Student: How does a binder cover a surface where exposed hydrophobic groups sit among charged side chains and backbone groups that need hydrogen bonds? That is the problem posed by this Asp23 family protein from Nocardiopsaceae.

The target sequence: MTGAGTDSVEDVTRRIADRLRGLPDVAALSAGRFGTVTTPVVGGRIEGVALRPDSVEVGVVVRYGRPLPQLAADLRAEIAPLARGRRIDVSIEDVVPPPEGART

The starting minibinder, 86 residues long: GWTVEIEPLPDRPGWYRFIYRRDGEKEPIILEASREEVEDFVEHKTRLAEKIEENARENPEGPEEYERSMDEQFGTMLPTLKRALQ

Structure prediction before any mutation:
Amino acid sequence: MTGAGTDSVEDVTRRIADRLRGLPDVAALSAGRFGTVTTPVVGGRIEGVALRPDSVEVGVVVRYGRPLPQLAADLRAEIAPLARGRRIDVSIEDVVPPPEGART
Amino acid sequence: GWTVEIEPLPDRPGWYRFIYRRDGEKEPIILEASREEVEDFVEHKTRLAEKIEENARENPEGPEEYERSMDEQFGTMLPTLKRALQ
């Protein structure tokens, strides 16, 4: 048998990370304050996505604006095709100002 | 979410051990932090909670969804950390 499982994990994880980075509501990915949202790969780790057999956890810094439960649901929908049936857990690690900043 | 435990290091005044565990994870993660780092973490999480509360007031969806989101993101973290800093 080939080592396709290892390549598949890294490939899936990278695609999820790239998809999240492309979303306008996502300012950055985050491994969390304690570094738990990561996926080990050859030579390092991918931060912001923890790919597990039955679940995937993503850690994000989001822009202030939309209701957070709605935002989390949209993020889950965006990555669901890549998650291959896994439960998707979204951890919001920070909320940053919108691009115009706060109006005070 | 996750839980956090924090305790002073007995041989290093002003330093703390963080012990935290994600739901579904068996092994805790243990790290050391200074009081300043703990205070910064508490300030960060407090401001995050304030941002979420402000967002909910400006975009009401329902009290149950808001409460679930707050519990998922914070659990018992803030009471635990505030107690440790007293």

Tutor: It has to bury nonpolar surface without leaving polar groups unpartnered. The structures and binding effects here are all computed, not measured. Each trial mutates the best binder so far, the template, and is compared with it.

Student: Should K51Q with N55Q, both in helix 1, be considered a downgrade from the start?

Tutor: Yes, a predicted downgrade. One mutation removes a charge and the other lengthens an amide side chain. Neither design can be placed reliably on the target, so contacts offer no explanation.

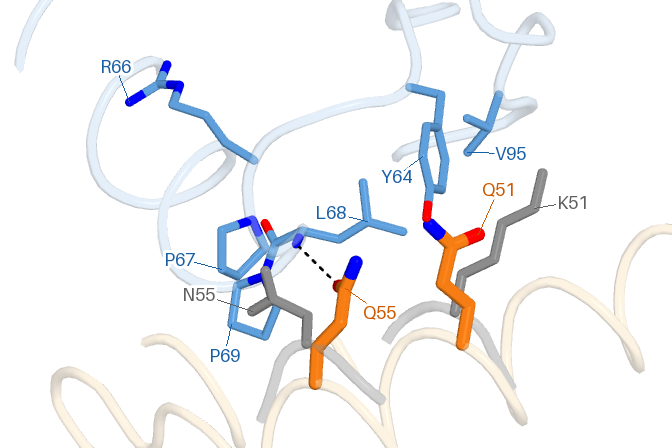
K51Q and N55Q near target Y64, L68 and V95, with the old binder laid onto the new pose: old side chains gray, new ones orange, target residues blue. The close-ups each come from a single predicted structure, whose polar contacts are dashed; the text counts only contacts that most of the models share.

Student: What verdict would you give S69L, in helix 2?

Tutor: Very favourable; predicted binding rises sharply. With serine there is no dependable binding mode, whereas leucine settles against target L68 and P69. Covering that nonpolar patch probably anchors the helix. This becomes the template.

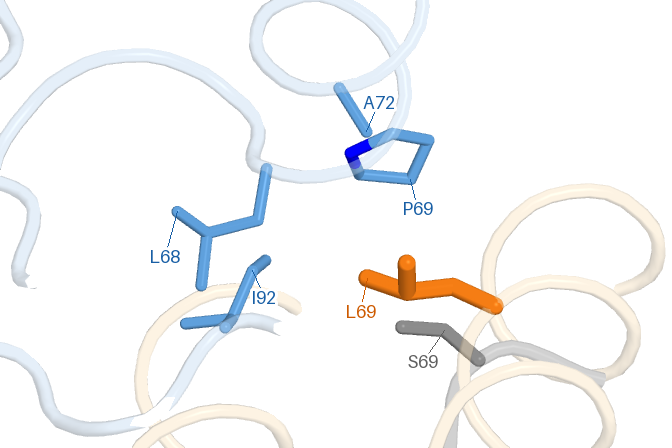
S69L beside target L68, P69, A72 and I92.

Student: Is binding enhanced by F18L in strand 2 with E25M in a loop?

Tutor: Yes, enhanced in the prediction, and both carry forward. Leucine rests on target F34, as phenylalanine does. Methionine gives up glutamate's hydrogen bond to target S55 and salt bridge to target R87, and only grazes the surface. Among other shifts, binder R22 leaves the like charge of target R87, and binder D40 pairs with target R33. Neither mutation can take sole credit.

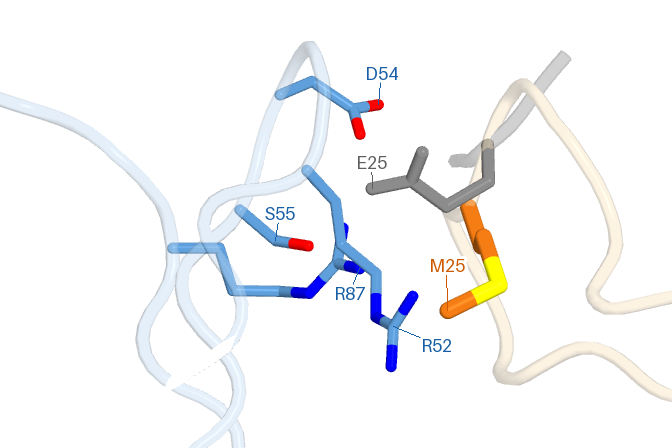
E25M near target R52, D54, S55 and R87.

Student: In short, what is the expected effect of E58Y, in helix 1?

Tutor: Essentially none is expected, so the template stays. Glutamate touches and hydrogen-bonds to target Y64, while tyrosine finds no lasting partner. That contact appears dispensable.

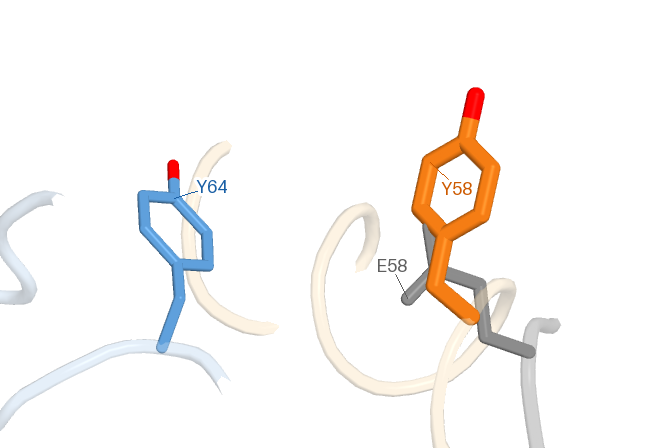
E58Y beside target Y64.

Student: Does binding get worse or better with L18Y plus D40S, in helix 1?

Tutor: Worse, by the prediction. Tyrosine still lies against target F34, but serine loses the salt bridge to target R33. Either that loss or a hydroxyl at a nonpolar contact could be responsible, and new contacts from binder R22 and D23 do not compensate.

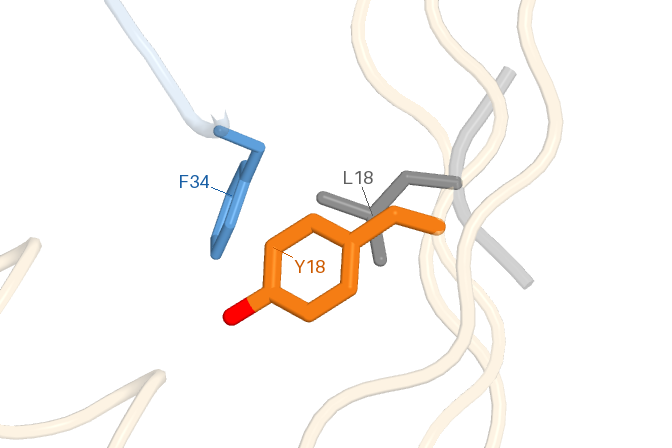
L18Y beside target F34.

Student: Does Y66L with L69K, both in helix 2, leave affinity intact?

Tutor: No, predicted affinity drops steeply. In the template both residues cover target P69, and the leucine also meets target L68; the variant has no reliable placement. A charge on that hydrophobic patch is a plausible cause, though losing the ring may matter too.

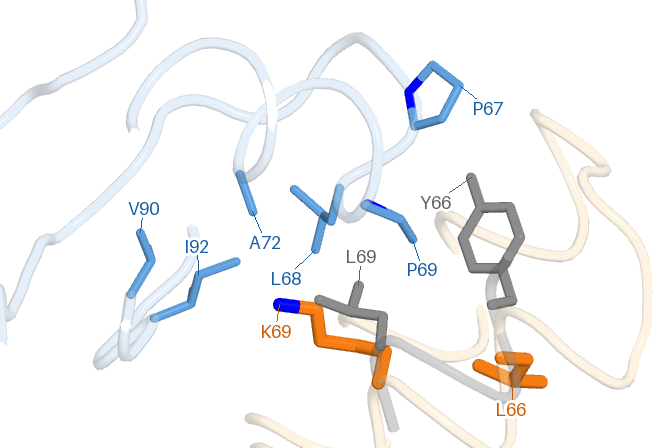
Y66L and L69K around target P67, L68 and P69.

Student: Is W2N, near the N terminus, with H44D in helix 1 a downgrade?

Tutor: No, essentially a lateral move as modelled. Tryptophan only brushes target E57, so asparagine has little to lose. Histidine lies against target R33 and D94 and hydrogen-bonds to the target's E93 backbone. Aspartate instead forms a salt bridge with target R33, perhaps an even exchange. Neither is kept.

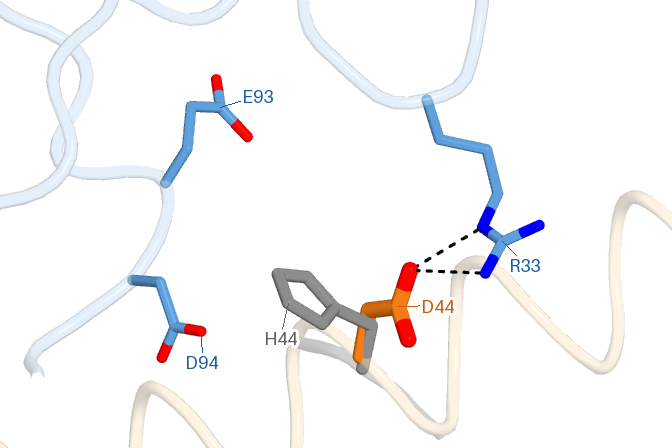
H44D among target R33, E93 and D94.

Student: What is your verdict on Q73F, in helix 2?

Tutor: Very unfavourable; computed binding falls a long way. Glutamine hydrogen-bonds to the backbone of target V90 and I92. Phenylalanine touches target S91 and I92 but cannot supply those bonds, so it probably covers a strand edge without satisfying it. Binder L18 and L48 also lose their hold on target F34 and I92, respectively.

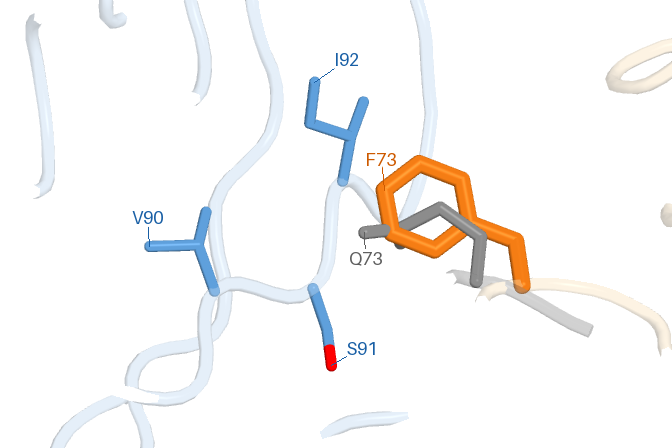
Q73F alongside target V90, S91 and I92.

Student: Do H44G and N55L, both in helix 1, enhance binding?

Tutor: No, predicted binding is greatly diminished, and the binder's placement becomes uncertain. The template's asparagine sits against target Y64 and L68 and hydrogen-bonds to the backbone of target R66 and L68. Leucine cannot make those bonds, while glycine removes histidine's contacts and may loosen the helix. This trial cannot separate the two effects.

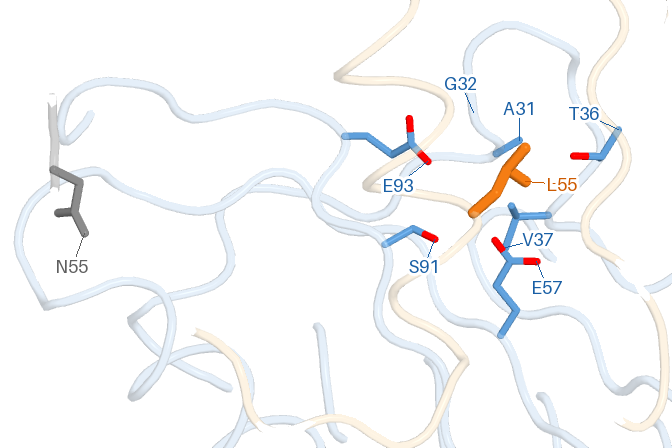
N55L with the variant laid onto the earlier design's pose, showing target T36, V37, E57, S91 and E93.

Student: What effect should I expect from E58K with L69E?

Tutor: They are expected to diminish binding. Lysine stays against target Y64 but loses the hydrogen bond. The new glutamate keeps touching target P69, loses target L68, and pairs with target R76 at the expense of binder E72. It seems to sacrifice hydrophobic contact merely to swap one salt bridge for another.

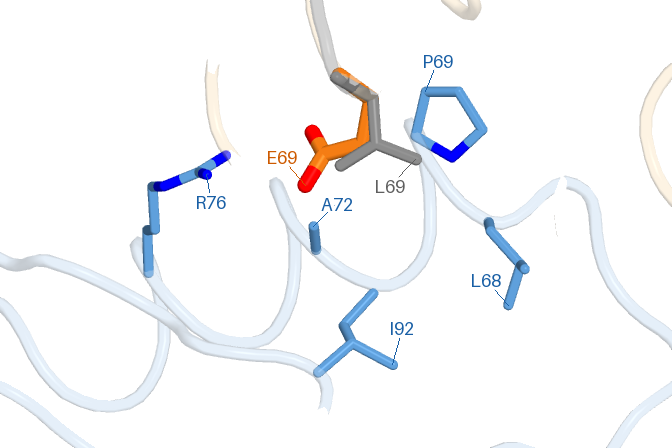
L69E near target L68, P69 and R76.

Student: Is binding worse or better with D40H?

Tutor: Most likely neither, according to the prediction. Histidine loses the salt bridge to target R33 and makes no stable replacement. That pair looks optional, which hints that L18Y is the costlier partner of D40S in the earlier trial.

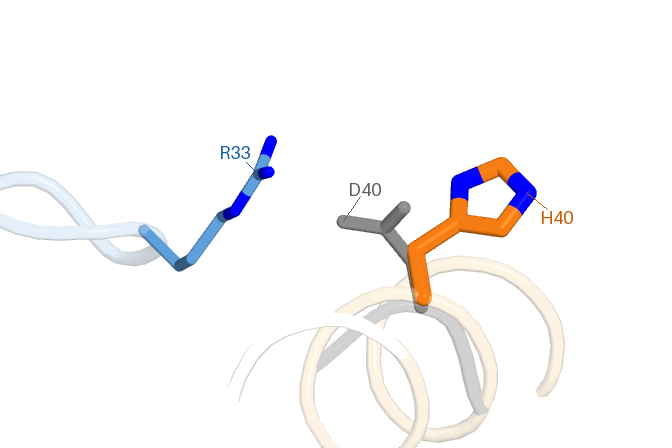
D40H beside target R33.

Student: Do the loop mutations D23P and G62M leave affinity intact?

Tutor: Predicted affinity actually increases, and both join the template. Proline, like aspartate, just skims target R87. Glycine has no persistent contact, whereas methionine reaches target P67 and Q70. That added packing is the more visible explanation, although proline could help by stiffening its loop.

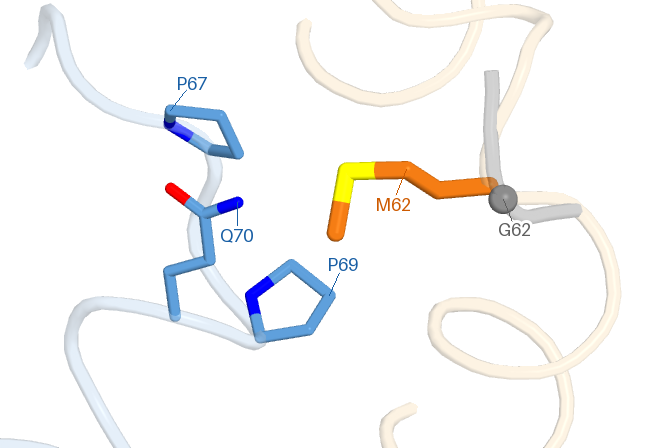
G62M near target P67, P69 and Q70.

Student: Is M62L a downgrade from that template?

Tutor: No, a predicted lateral move, so methionine stays. Leucine retains target P67 but not target Q70, and binder Y66 now also reaches target P67. Either hydrophobic side chain seems to serve.

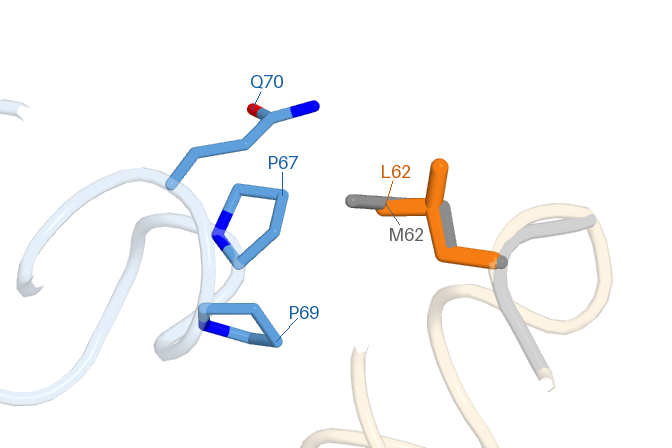
M62L near target P67, P69 and Q70.

Student: How would you judge N55H with Y66R?

Tutor: Strongly unfavourable; modelled binding goes far down. Histidine hydrogen-bonds to the backbone of target G65 and R66, rather than target R66 and L68. Arginine hardly reaches target P69, which tyrosine covers. Binder K51 and N59 lose packing too. Both the shifted bonds and the missing ring may contribute.

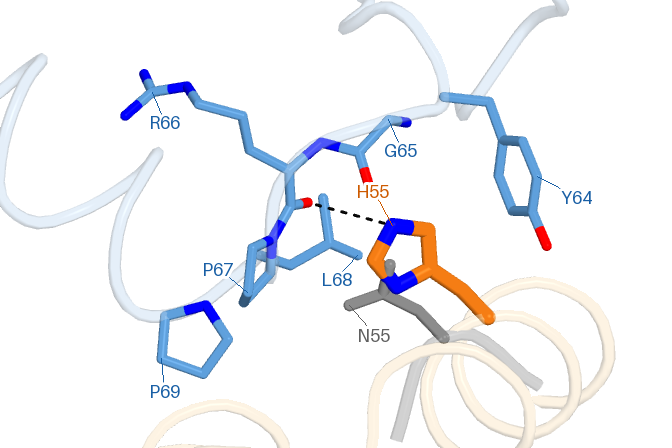
N55H beside the target stretch from Y64 to P69.

Student: Is binding enhanced by N55W alone?

Tutor: No, it is predicted to be diminished. Tryptophan spreads over more of the target, reaching its V62 and V95, but like histidine it trades the backbone bond at target L68 for one at target G65. Binder L48, K51 and E58 all lose packing. The compact asparagine apparently lets helix 1 seat better.

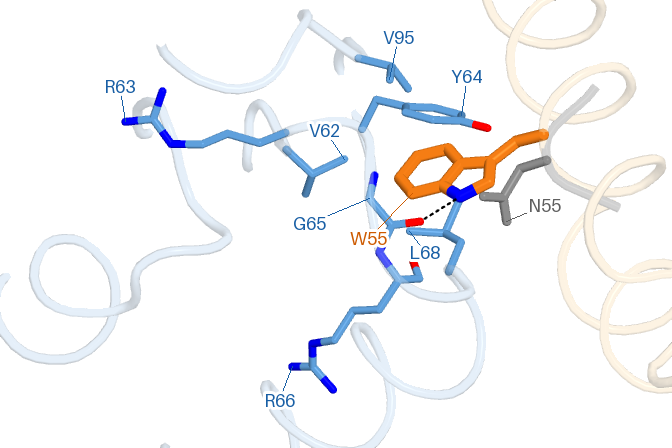
N55W among target V62, Y64, G65, R66, L68 and V95.

Student: Briefly, what is expected of the loop mutation R22Y with K51I?

Tutor: They are expected to diminish binding greatly. Tyrosine abandons arginine's salt bridge to target D89. Isoleucine touches target Y64 and V95 but forfeits lysine's salt bridge to target D94 and hydrogen bond to the target's V95 backbone. Binder L18 and A33 also come off target F34. The lost charge pairs probably matter, though their shares are unknown.

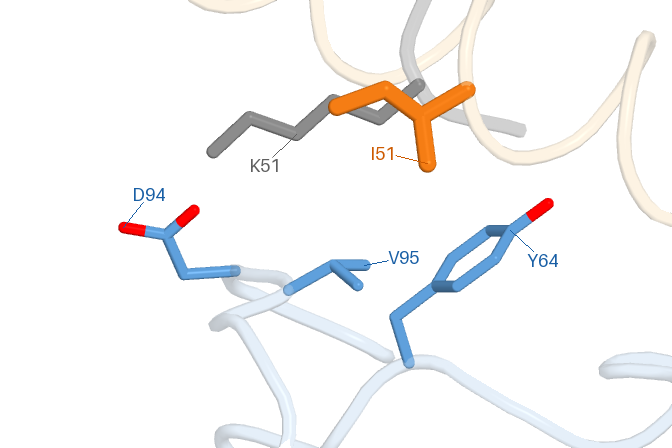
K51I near target Y64, D94 and V95.

Student: Which design comes out best overall?

Tutor: The one carrying F18L, D23P, E25M, G62M and S69L. Its interface is confidently modelled, and it is predicted to bind far better than the start.

Its sequence: GWTVEIEPLPDRPGWYRLIYRRPGMKEPIILEASREEVEDFVEHKTRLAEKIEENARENPEMPEEYERLMDEQFGTMLPTLKRALQ

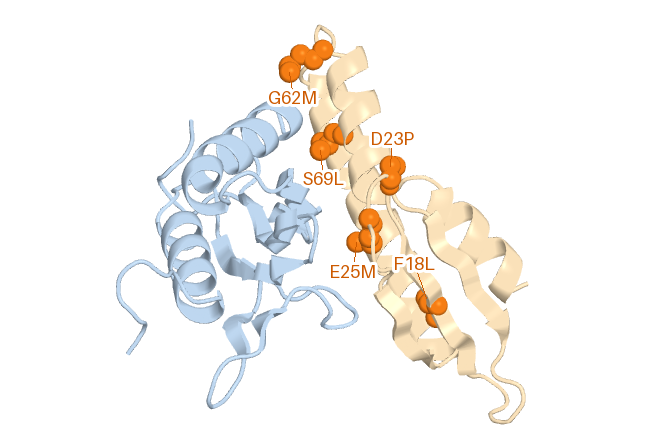
The whole final complex, with the target pale blue, the binder pale orange and side chains that differ from the start as orange spheres.

Student: So what does this target want from a binder?

Tutor: The predictions favour hydrophobic cover over target P67, L68 and P69, above all from binder L69, supported by tyrosine at 66 and methionine or leucine at 62. A second nonpolar cluster, including binder L18, Y20, L31 and F41, surrounds target F34.

They also favour amides that satisfy the target's backbone, at binder N55 and Q73, and probably the positive charges of binder R22 and K51 facing target D89 and D94. Binder positions 2, 40, 44 and 58 each tolerate at least one replacement.

They argue against charge at binder position 69, large rings at 55 or 73, and removing both of those positive charges. Added bulk seems useful on nonpolar patches, but costly where it displaces hydrogen bonds to the target's backbone.